# Design review: a nanobody against a bacterial anti-sigma factor antagonist

The target is a bacterial anti-sigma factor antagonist, possibly one domain of a larger protein. The binder is a 124-residue nanobody, numbered sequentially along its chain rather than by an antibody scheme.

Target sequence: MENKLKVKVSLIDDKICVLTIFGELTIFSNDFDLFVKEVNAYMKMGIFRFILDLTNLNYIDSSGIGVIIRLATNASKHNTKIITICNNAQVLRIFSVSNIDKILKFVKSVNEGLEFYNNDQGVSQ

Starting design: DVQLVESGGGLVHPGGSLRLSCAASGRTSSLKGMGWFRQAPGKDREFVAAIVLGSDFEYYADSVQGRFTISRDNDKNSVYLQMNSLKPEDTAVYYCAASRSRLLGNLRGVYDYWGRGTQVTVSS

Predicted complex (target, then binder):
Amino acid sequence: MENKLKVKVSLIDDKICVLTIFGELTIFSNDFDLFVKEVNAYMKMGIFRFILDLTNLNYIDSSGIGVIIRLATNASKHNTKIITICNNAQVLRIFSVSNIDKILKFVKSVNEGLEFYNNDQGVSQ
Amino acid sequence: DVQLVESGGGLVHPGGSLRLSCAASGRTSSLKGMGWFRQAPGKDREFVAAIVLGSDFEYYADSVQGRFTISRDNDKNSVYLQMNSLKPEDTAVYYCAASRSRLLGNLRGVYDYWGRGTQVTVSS
């Protein structure tokens, strides 16, 4: 199965959720509904700091973009941004066409994302 | 109704590796997830890793990310924990656990079934 959705989830210090996403994130992906449920559950628990490691993401559709927009909107309510690692030209073009790149913070590694949140002090509620 | 049996524990030097196995038997068709917890002497039991049966969603505690890998075989009735780069602080009894829910992880998981545990000791 060449582009099957795979997700690794890690919660750092009970406040930063790292999502490492492989394959394709689309409405047709196996377990897309589980991905949506997990993201929603973390937000409901008060998690608003997400690091999306999309290094191994090969494709994303409008449904996947919608989830990312929801994460970004939640982060904005807490005066911060979600962090994204992505260097795939096709995915970046999709972000640009959707204007989502303007509401994301791009970094080169998970460690840079962690440093951003440690320096940002985005805890205004 | 569901029984979980761990194996693969033992004594290993720091930096070494071990592979734990957990076999589920009984009425396993209700299981949606399986995972591992550990308890060191004098400490609370803590989450280590979990996997959703039938998918490739994996969950890891911060302390083991990048060193431990959870996996399952084709029949969904056995899970494994590959533990690499072991440290003395990994010394604990490791428990297999199983859930009837796909919502797994250290903050949200409810695990219905538990194994008896297997000892892992990391010592020079």

The site spans a target strand, L5 to I12, and a helical face, L34 to M45. The nanobody's CDR2 runs along the strand, making backbone hydrogen bonds with target V7 and V9, while CDR3 approaches the helix. All structures and binding outcomes here are computed predictions, not measurements.

Each design mutates the working design, the best one so far. Mutations always name binder residues.

## 1. Y59N

Y59 in CDR2 lies against target V9 and E38 and hydrogen-bonds to E38. Y59N sharply lowers predicted affinity and is dropped. The model finds no reliable binding pose. Asparagine can still form hydrogen bonds, but is probably too small and polar to replace the ring.

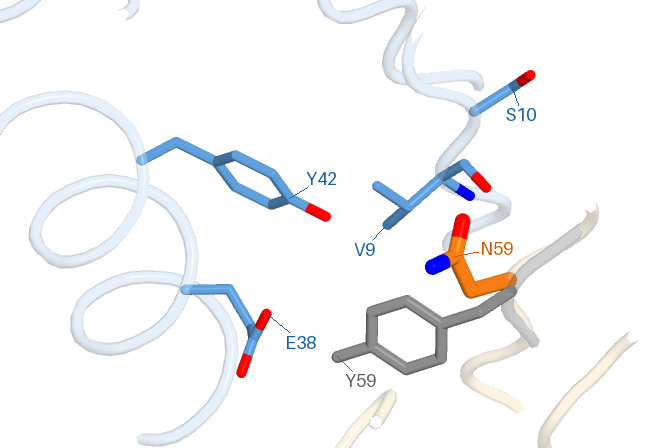
Y59N laid onto the earlier pose, with the old side chain gray, the new one orange and target V9, S10, E38 and Y42 blue. Only one of the repeated predictions is pictured each time, with dashes for its possible hydrogen bonds; some don't hold up in repeat predictions, and the text doesn't count them.

## 2. D56F and F57Y

In CDR2, D56 forms a salt bridge with target K4, touches K6 and bonds to V7 through the backbone. F57 rests on target L5, V7, D31, L34 and F35. The double variant shows greatly reduced predicted binding and is dropped. Its placement on the target is uncertain. A hydroxyl at 57 may suit this mostly hydrophobic patch poorly, but neither mutation can be blamed individually.

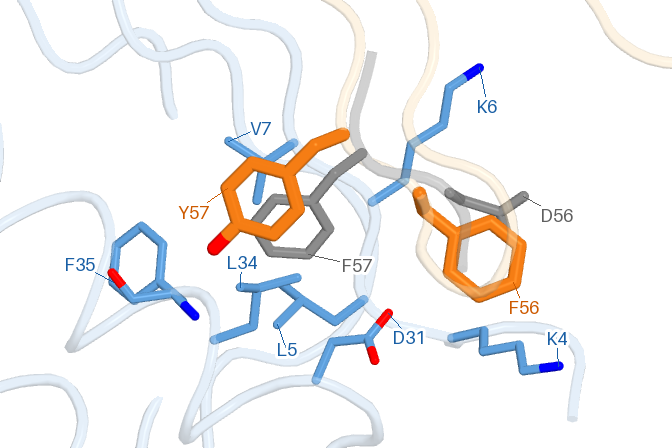
D56F and F57Y with target K4, L5, K6, V7, D31, L34 and F35.

## 3. R102K

R102 in CDR3 forms a salt bridge with target D31 and touches L34. R102K is a stronger predicted binder and becomes the working design. Lysine keeps the positive charge but only grazes target L34 and E38, so the contacts do not explain the gain.

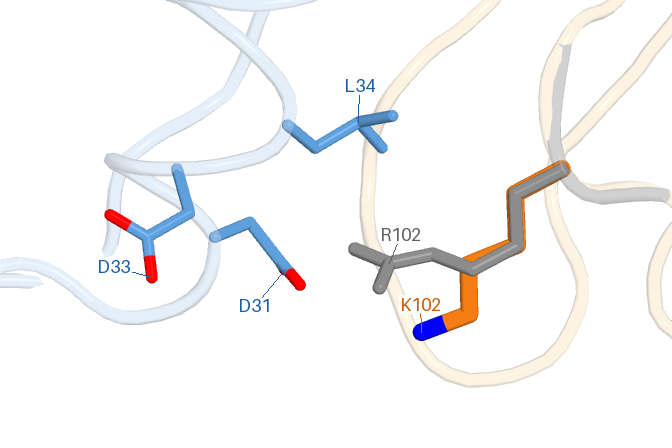
R102K with target D31, D33 and L34.

## 4. L107T

L107 in CDR3 sits against target L11 and M45. Prediction places L107T below the working design, so leucine stays. Threonine just reaches M45. Elsewhere, binder Q65 meets target S10 and binder K102 pairs with target D31, but these apparently cannot make up for the lost hydrophobic contact.

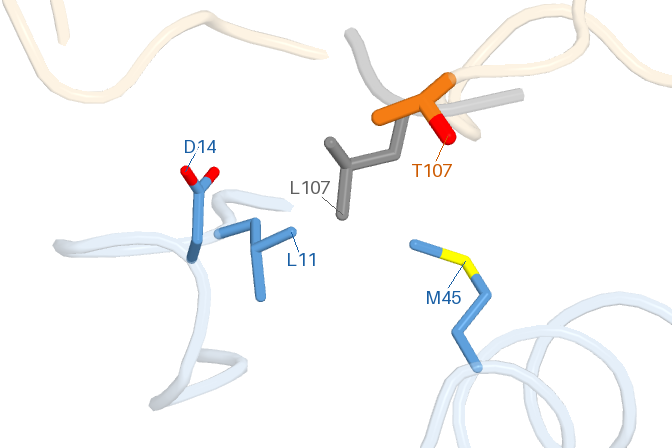
L107T with target L11, D14 and M45.

## 5. Y59F

Y59 contacts target V9 and E38, and its hydrogen bond goes to E38. Y59F likely makes a tighter binder and is carried forward. Phenylalanine keeps the packing without that bond, and binder F57 now also touches target E38. The ring seems to be what matters, perhaps because the hydroxyl costs more to bury than its bond returns.

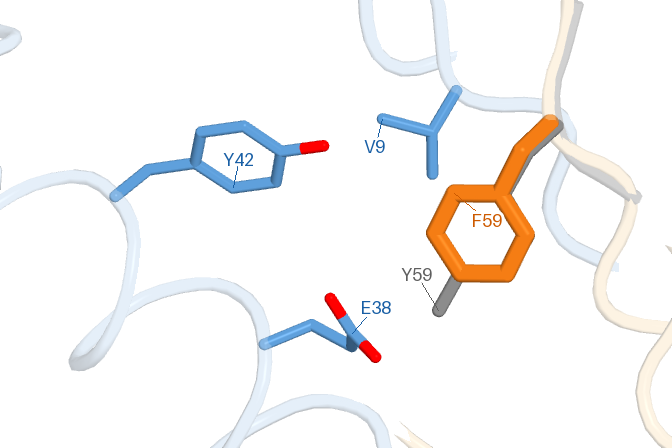
Y59F with target V9, E38 and Y42.

## 6. G105E

G105 in CDR3 has no consistent contact with the target. The G105E variant should bind less tightly than the working design and is set aside. Glutamate brushes target E38, A41 and M45, while the salt bridge from binder D56 to target K4 and the contact of binder L107 with target D14 disappear. A negative charge beside E38 is a plausible cause.

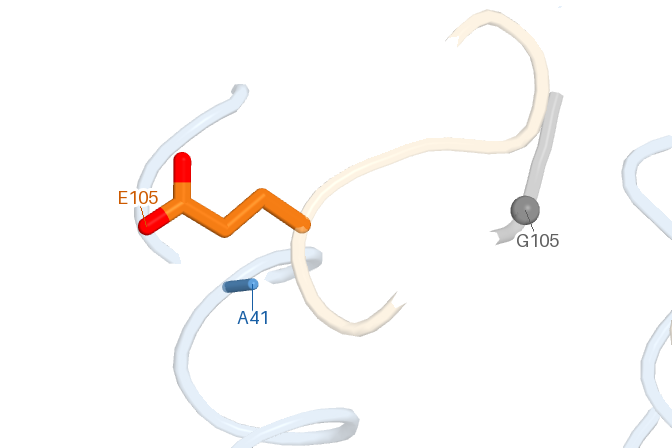
G105E near target A41, with the old binder laid onto the new pose.

## 7. L104K

L104 in CDR3 lightly touches target E38. L104K sharply lowers predicted affinity, so leucine stays. Lysine skims target E38 and A41 without forming a salt bridge. Binder R108 loses its own bridge to E38, and binder L107 leaves target D14. The new charge may unsettle the loop where a hydrophobic side chain fits better.

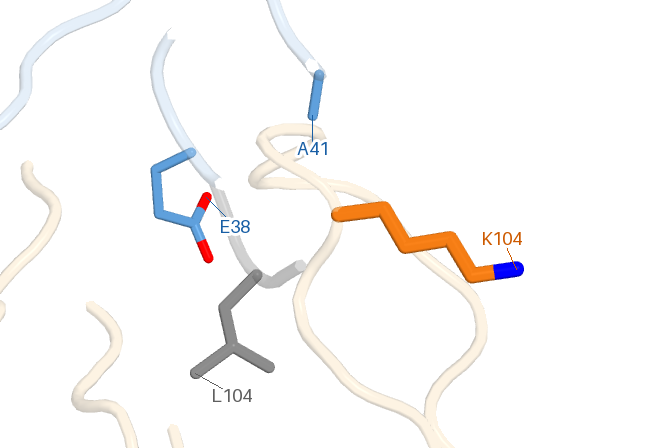
L104K near target E38 and A41, with the old binder laid onto the new pose.

## 8. F59L

F59 presses against target V9 and E38. The F59L variant shows much weaker predicted binding and is dropped. No dependable pose emerges. Leucine is hydrophobic too, which suggests that this position also needs the size and flat shape of a ring.

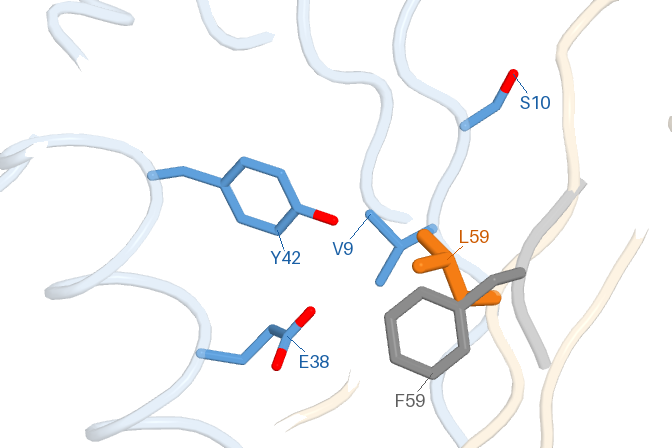
F59L with target V9, S10, E38 and Y42.

## 9. V52I

V52 in CDR2 contacts target L34. V52I is a stronger predicted binder and becomes the working design. Isoleucine itself only grazes target L34 and E38. However, binder L104 gains a backbone hydrogen bond to target E38 and settles against A41 and Y42, while binder F57 and E58 lose contact with target L5 and K8, respectively. The benefit may be indirect, through a better seating of CDR3 on the helix.

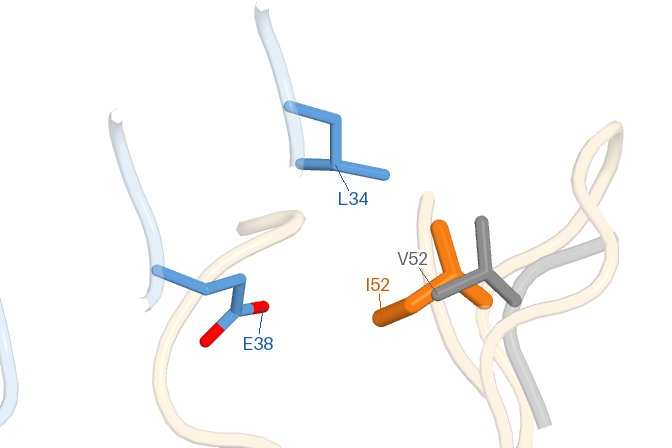
V52I with target L34 and E38.

## 10. F57I and G105L

F57 now touches target V7, D31, L34, F35 and E38, while G105 still has no lasting target contact. Prediction places the pair above the working design, and both mutations are kept. I57 contacts only the hydrophobic V7, L34 and F35, and binder I52 now rests firmly on L34. L105 makes no consistent target contact. Isoleucine may fit the patch more neatly, or leucine may restrain CDR3, but the two effects cannot be separated.

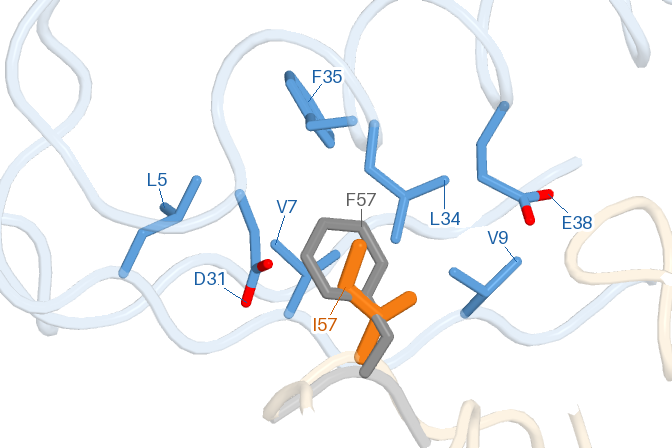
F57I with target L5, V7, V9, D31, L34, F35 and E38.

## 11. E58W

E58 in CDR2 forms a salt bridge with target K6 and backbone hydrogen bonds with V7 and V9. E58W likely leaves binding neither tighter nor looser, and is not adopted. Tryptophan lies against K6 and keeps the backbone bonds, while binder S55 gains a hydrogen bond to target D31. The salt bridge appears replaceable as long as the strand pairing survives.

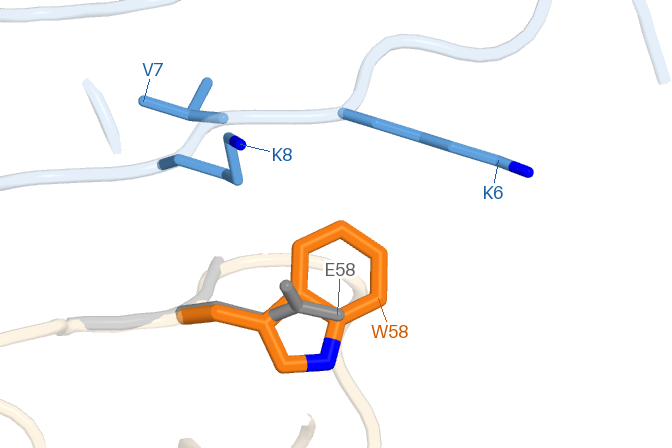
E58W with target K6, V7 and K8.

## 12. D56K

D56 pairs with the charge of target K4, touches K6 and makes a backbone bond to V7. The D56K variant should bind about as well as the working design, which stays unchanged. Lysine loses the salt bridge, keeps the K6 and V7 contacts and adds a backbone hydrogen bond to target D31. Binder I52 and I57 also pick up target E38 and D31, respectively. Tolerance of a charge reversal suggests that a lost K4 bridge is not enough to explain designs 2 and 6.

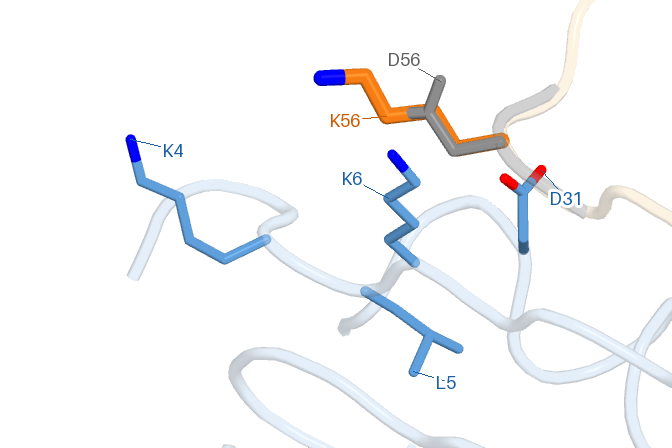
D56K with target K4, L5, K6 and D31.

## 13. N106L

N106 in CDR3 both hydrogen-bonds to target Y42 and rests against it. N106L sharply lowers predicted affinity, so asparagine stays. Leucine touches target L11 and Y42, and binder I52 reaches E38, but the hydrogen bond is gone. That bond probably positions the loop in a way that extra hydrophobic contact cannot.

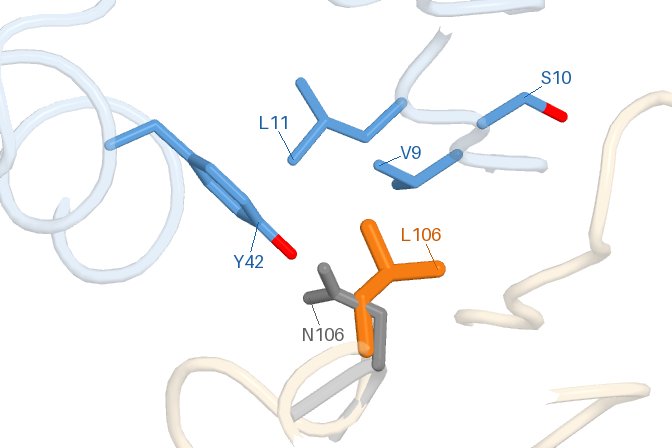
N106L with target V9, S10, L11 and Y42.

## 14. I52V

I52 sits on target L34, and this mutation restores the starting residue. I52V is predicted to be a roughly equal binder, and isoleucine is retained. Valine still contacts L34, although binder I57 loses target V7. The advantage of isoleucine in design 9 seems to depend on its surroundings, which now include I57 and L105.

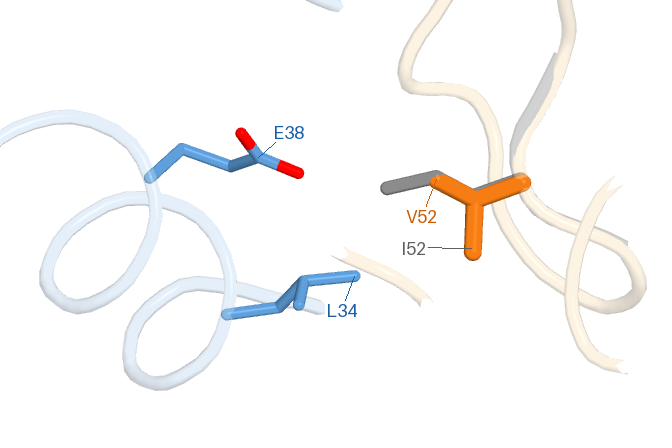
I52V with target L34 and E38.

## 15. F59H

F59 now contacts target V9, E38 and Y42. Prediction places F59H far below the working design, so phenylalanine stays. Histidine touches V9 and hydrogen-bonds to E38 but loses Y42. Its smaller, more polar ring probably fills the space poorly, and a bond to E38 again seems a poor trade for hydrophobic packing.

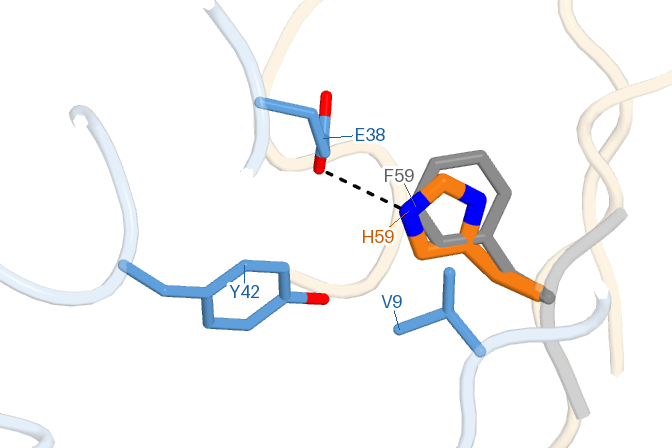
F59H with target V9, E38 and Y42.

## The resulting design

The best overall is design 10, which carries V52I, F57I, Y59F, R102K and G105L. It is predicted to bind far better than the starting design, with a confidently modelled interface.

Final sequence: DVQLVESGGGLVHPGGSLRLSCAASGRTSSLKGMGWFRQAPGKDREFVAAIILGSDIEFYADSVQGRFTISRDNDKNSVYLQMNSLKPEDTAVYYCAASRSKLLLNLRGVYDYWGRGTQVTVSS

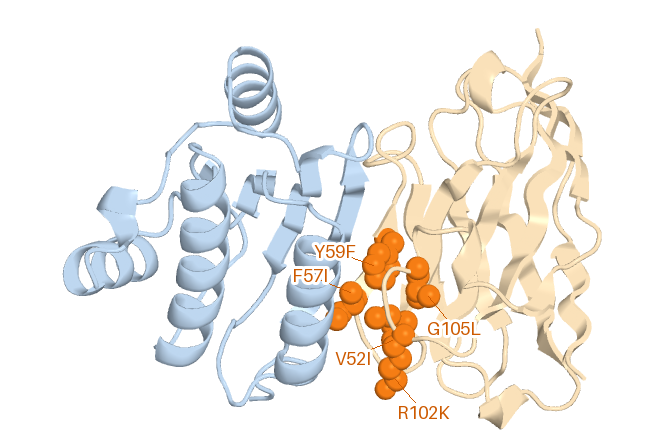
The whole final complex, with the target pale blue, the binder pale orange and side chains that differ from the start as orange spheres.

## What this target wants

The predictions favor a binder that pairs with the target strand and covers the neighboring helix with hydrophobic side chains. Binder positions 56, 58 and 60 supply backbone bonds to target V7 and V9. The salt bridges to target K4 and K6 each appear dispensable.

Binder position 59 favors phenylalanine against target V9, E38 and Y42, with tyrosine second. Isoleucine at 57 suits target V7, L34 and F35, though its gain comes only in combination with L105. Either isoleucine or valine at 52 covers target L34 in the final context.

In CDR3, the predictions favor lysine over arginine at 102, leucine at 104 against target A41, Y42 and M45, asparagine at 106 for its bond to Y42, and leucine at 107 against M45. They argue against asparagine, leucine or histidine at 59, the combination of D56F and F57Y, lysine at 104, glutamate at 105, leucine at 106 and threonine at 107.